Fitting a minibinder to a sugar phosphotransferase IIA component

The binder covers a stretch of the target where a short helix and several loops border the strands of a sheet, exposing a mixture of hydrophobic and polar groups. The target is the N-acetylglucosamine-specific PTS IIA component (Glc family) from Micrococcales, and the binder is a helical protein of 88 residues. All structures and outcomes here are computed predictions, untested by experiment.

Target sequence: MQVTIGSPLAGVVVPLATVPDPVFAQEIVGPGVAVEPEGSDPVVVCAPVSGRVASLFPHAFAIQIPEGQTVLVHLGIDTVRLDGHGFDLQVAVGDVVEAGAPLIVWDASVTRAEGLATVCPVVALQGDPAHVGAAIPLGSSVTVGEPIVTWSLPSTRTTAESPHR

Starting binder: GLKMKEEELRELAKELLGDEEEAEEVVEEVKKDARKFGIDEELALKAMIYILRYAKKFKIKGIREFLENIAKKAEEKGEIYKAIASVQ

Each mutant is made from the best binder so far, the incumbent, and compared with it.

The first mutant, Y54M with F66V and I80K, scores far below the starting design. In that design, binder Tyr54 hydrogen-bonds to target Asp21 and rests on Val23 and Phe24, while binder Phe66 and Ile80 cover target Ile28. The mutant cannot be placed reliably. Removing aromatic rings and adding charge to a hydrophobic patch could both contribute.

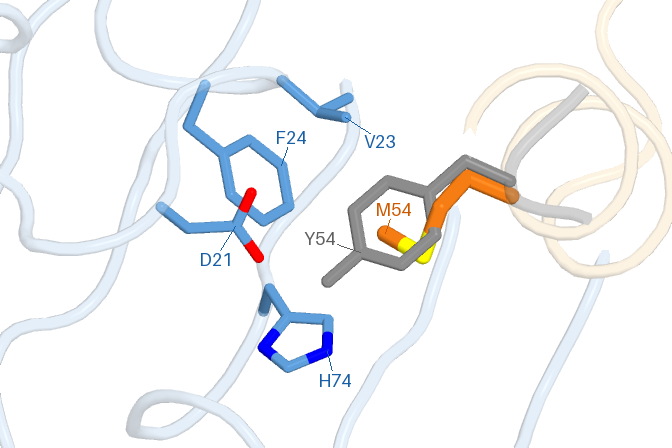
Y54M, with the old side chain gray, the new one orange, and target Asp21, Val23, Phe24 and His74 blue. Dashes in these pictures mark polar contacts in a single prediction; the text counts only contacts that most of the models share.

With K59I, I60A and F66L, the binder scores level with the incumbent, which is kept. The binder docks differently: Ala60 gives up isoleucine's contacts with target Val29, Leu125 and Gln126, but Ile59 now meets that glutamine, and Leu66 still covers target Ile28. Gains and losses may cancel.

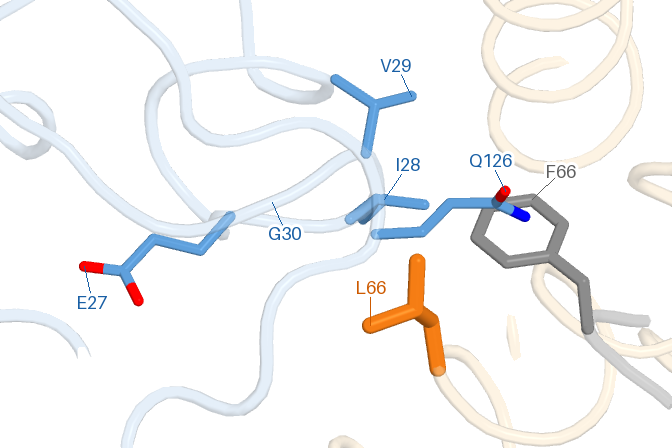
F66L near target Ile28, Val29 and Gln126, with the old binder superimposed on the new pose.

The pair I60L and I80L scores above the incumbent and replaces it. Leu60 keeps target Leu125 and Gln126 but leaves Val29, and Leu80 stays on target Ile28, which gains contact with binder Lys73 and loses it with binder Ile51. Leucine matches isoleucine in size but branches farther from the backbone, so the benefit is probably one of shape.

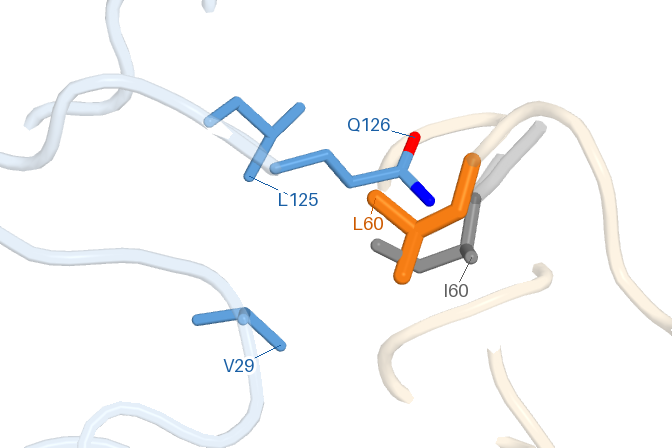
I60L beside target Val29, Leu125 and Gln126.

Combining R64W, F66R and K73M gives a mutant that scores far below the incumbent. Beforehand, binder Arg64 has no lasting contact, Phe66 and Lys73 lie against target Ile28, and the lysine hydrogen-bonds to the backbone of target Gln26. No dependable complex emerges afterward. Methionine cannot donate that bond, and arginine seems a poor partner for isoleucine.

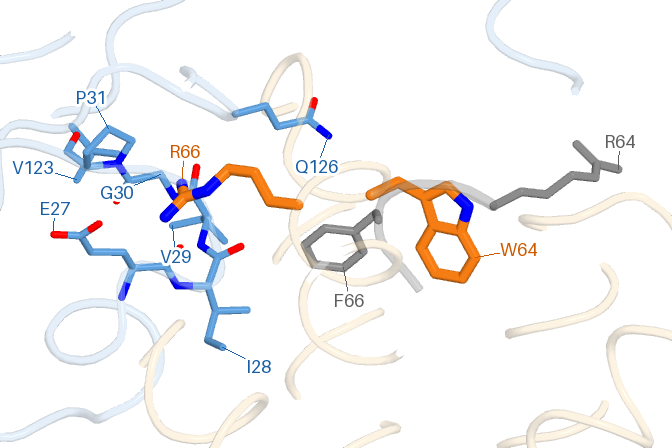
F66R and R64W laid onto the earlier pose, near target Glu27, Ile28, Val29 and Gln126.

The mutant K57M, A71E, A83M scores above the incumbent and takes its place. Met57 stays on target Phe57, trading lysine's hydrogen bond with target His59 for a backbone bond to target Ser55. Met83 keeps alanine's contact with target Pro22 and extends to Gln26, which also gains a hydrogen bond from binder Lys77. Position 71 makes no steady contact either way, so the methionines are the likelier contributors.

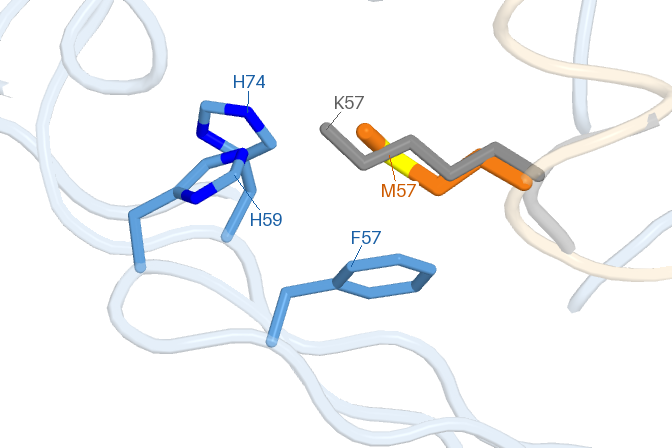
K57M beside target Phe57, His59 and His74.

Together, K61E and V87P score far below the incumbent. Position 61 keeps its backbone hydrogen bond to target Gln126 despite the charge reversal. Pro87, however, loses valine's contacts with target Asp21 and Pro22, and binder Ile70 leaves target Ile28. Proline may bend the binder's tail away, though the new charge could also matter.

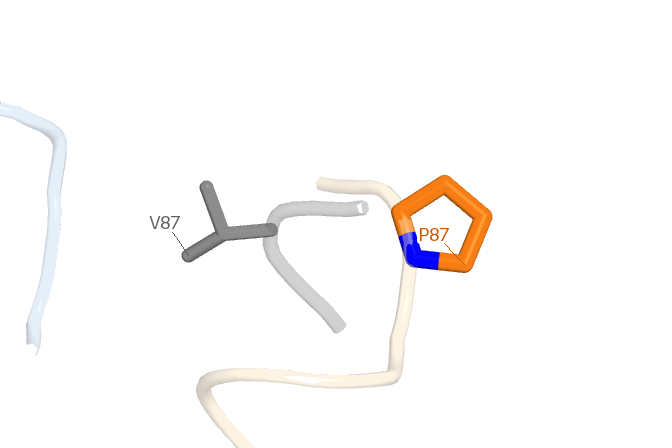
V87P, with the old binder superimposed on the new pose and no target residue close enough to draw.

A mutant carrying F58K, K59N and V87P scores far below the incumbent. Binder Phe58 normally nestles among target Phe57, Ala60 and Leu72, while Lys59 only grazes the target. In the mutant the binder sits differently, and none of the new side chains holds a contact. Burying lysine in that hydrophobic hollow is probably costly, but V87P confounds the comparison.

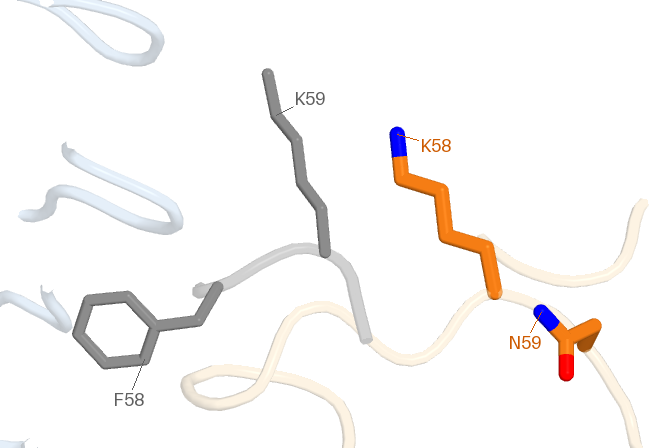
F58K and K59N, with the old binder superimposed on the new pose and no target residue within drawing range.

The set V26I, F58K and L60I scores far below the incumbent. Binder Val26 has no steady target contact, whereas Phe58 fills the hollow and Leu60 lies on target Leu125 and Gln126. The mutant's placement is uncertain. Since the starting design docks with isoleucine at 60, suspicion falls mainly on Lys58.

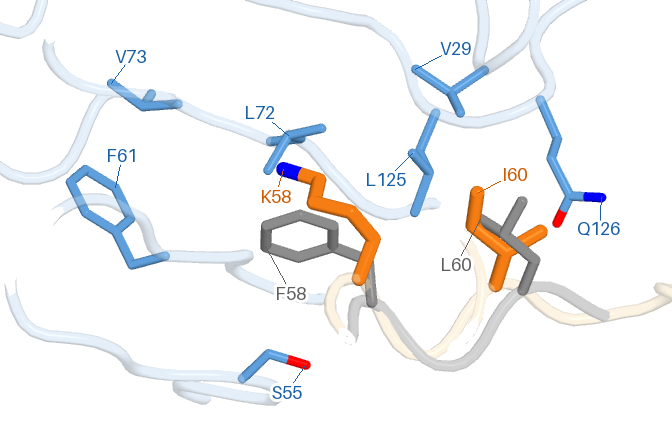
F58K and L60I laid onto the earlier pose, near target Val29, Leu72, Leu125 and Gln126.

With Y50K, G78P and A85G, the binder scores above the incumbent, and all three mutations are carried forward. Lys50 replaces tyrosine's hydrogen bond to target Asp21 with a salt bridge and still leans on target Val23. Lysine suits such a boundary, having a charged tip on a hydrocarbon stem. Binder Met57 also gains target His59, and binder Ile84 gains target Val23 and Ile28. The salt bridge is a plausible cause, although positions 78 and 85, which lack steady contacts, may act through the fold.

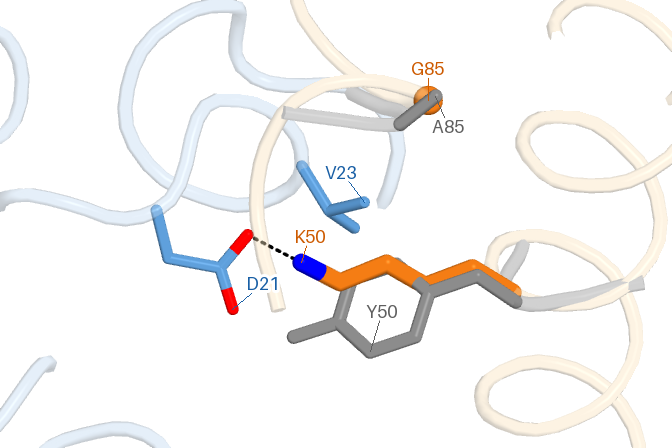
Y50K and A85G, shown with target Asp21 and Val23.

The mutations K50E, L80Y and M83T jointly score far below the new incumbent. Glu50 loses both the salt bridge and target Val23, as expected if target Asp21 repels it. Tyr80 keeps target Ile28 and Thr83 keeps target Pro22, but both leave target Gln26, as does binder Lys77. The bond from binder Met57 to target Ser55 also disappears, so charge may be only part of the explanation.

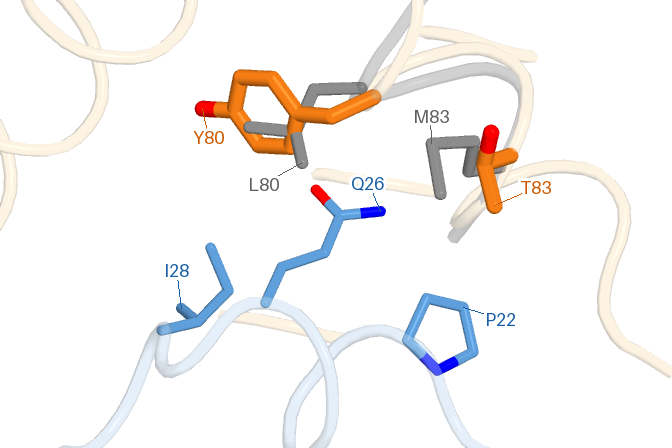
L80Y and M83T beside target Pro22, Gln26 and Ile28.

Introducing K77L, I84M and Q88E yields a mutant scoring far below the incumbent. Leu77 cannot hydrogen-bond to target Gln26, and Met84 retains target Pro22 and Val23 but loses Ile28. Glu88 brushes target Asp78, a potentially unfavorable pairing of acids. Binder Tyr54 also loses its bond to target Asp21, and binder Met83 leaves Gln26, suggesting a looser fit along the target's short helix.

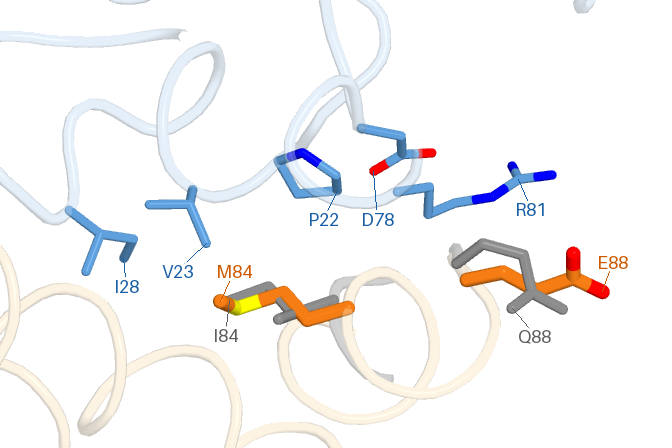
I84M and Q88E with target Pro22, Val23, Ile28, Asp78 and Arg81.

The double mutant K61M, F66A scores far below the incumbent. The backbone bond from position 61 to target Gln126 again survives, but Ala66 no longer reaches target Ile28. Binder Met57 and Ile84 also slip off target His59 and Val23, respectively. Lost bulk at 66 is a likely cause, although neither replacement of Lys61 is tested alone.

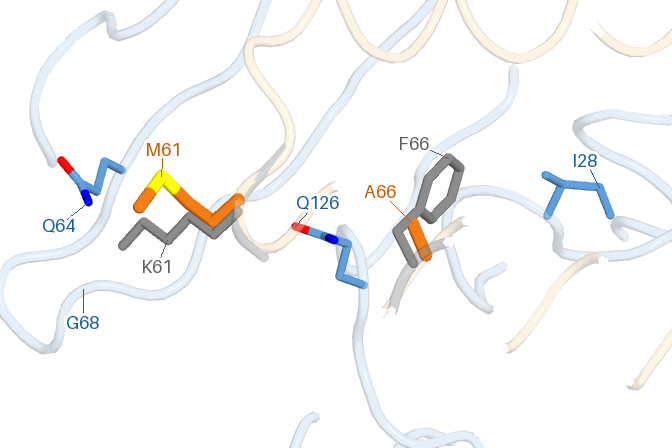
K61M and F66A with target Ile28, Gln64, Gly68 and Gln126.

A binder bearing I51Y, I70T and M83L scores far below the incumbent. Tyr51 touches target Ile28, as Ile51 does in the current incumbent, but the smaller, polar Thr70 lets go of it, along with binder Phe66 and Lys73. Leu83 keeps target Pro22 but misses Gln26, whose backbone also loses its bond from Lys73. The side chains around target Ile28 appear to depend on one another.

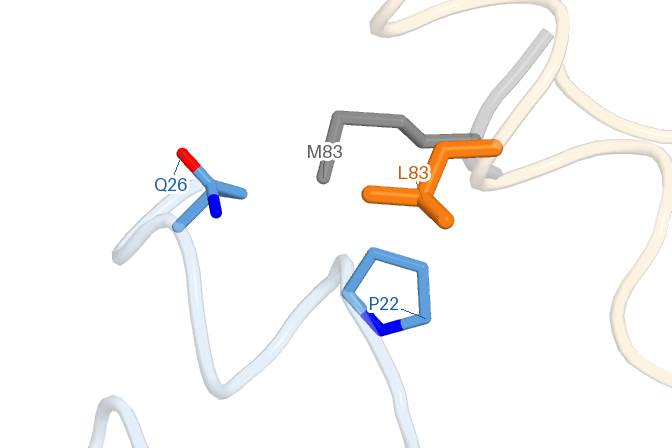
M83L beside target Pro22 and Gln26.

Paired, K59F and F66Y score far below the incumbent. The incumbent's Lys59 hydrogen-bonds to the backbone of target Ala54, whereas Phe59 finds no lasting partner. Tyr66 remains on target Ile28, but the binder shifts, losing the links from its Ile51, Met57 and Leu60 to target Ile28, Ser55 and Gln126, respectively. Either the missing bond or the added hydroxyl could cause the movement.

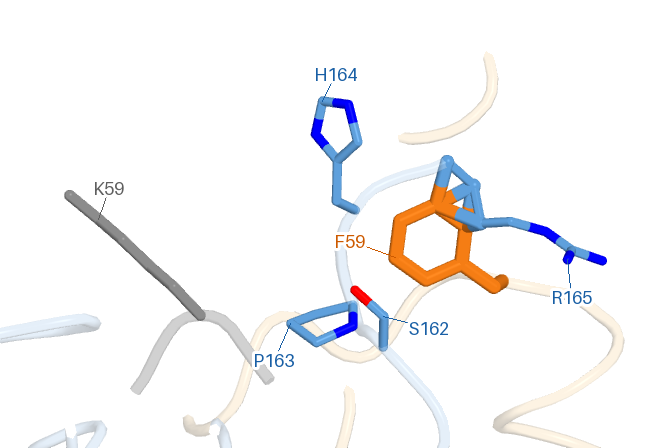
K59F near target Ser162, Pro163, His164 and Arg165, with the old binder superimposed on the new pose.

The mutant with F58K and L60I scores far below the incumbent. It alters the side chains that fill the hollow and cover target Leu125 and Gln126, and no reliable docking results. This pair therefore suffices without V26I. Lys58 remains the likelier cause, though it never appears alone.

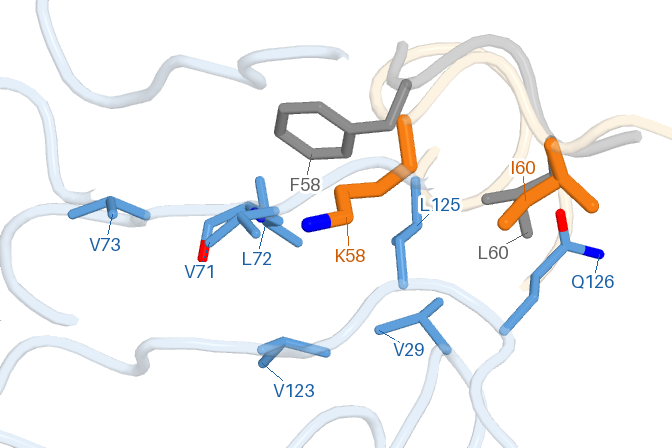
F58K and L60I laid onto the earlier pose, near target Val29, Leu72, Val123 and Leu125.

The best design carries Y50K, K57M, I60L, A71E, G78P, I80L, A83M and A85G. It scores far above the start, and its interface is predicted with confidence.

Final binder: GLKMKEEELRELAKELLGDEEEAEEVVEEVKKDARKFGIDEELALKAMIKILRYAKMFKLKGIREFLENIEKKAEEKPELYKMIGSVQ

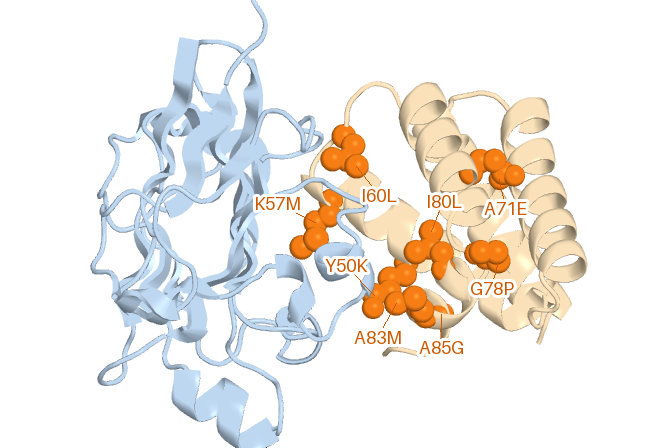
The final complex, with the target pale blue, the binder pale orange and the side chains that differ from the start as orange spheres.

The predictions favor a binder that covers the target's hydrophobic patches with closely fitted side chains. Aromatic Phe58 occupies the hollow formed by target Phe57, Ala60 and Leu72, flanked by binder Met57 and Leu60. Binder Ile51, Phe66, Ile70, Leu80 and Ile84 surround target Ile28, while Val87 and the long Met83 cover target Pro22.

Around these patches, the predictions favor hydrogen-bond donors: Lys50 and Tyr54 for target Asp21, Lys73 and Lys77 for target Gln26, and Lys59 for the backbone of target Ala54. Because the mutations come in groups, the cautions are inferences. They argue against charge at binder positions 58, 66 and 80, an acid at 50, small side chains at 66 or 70, and proline at 87.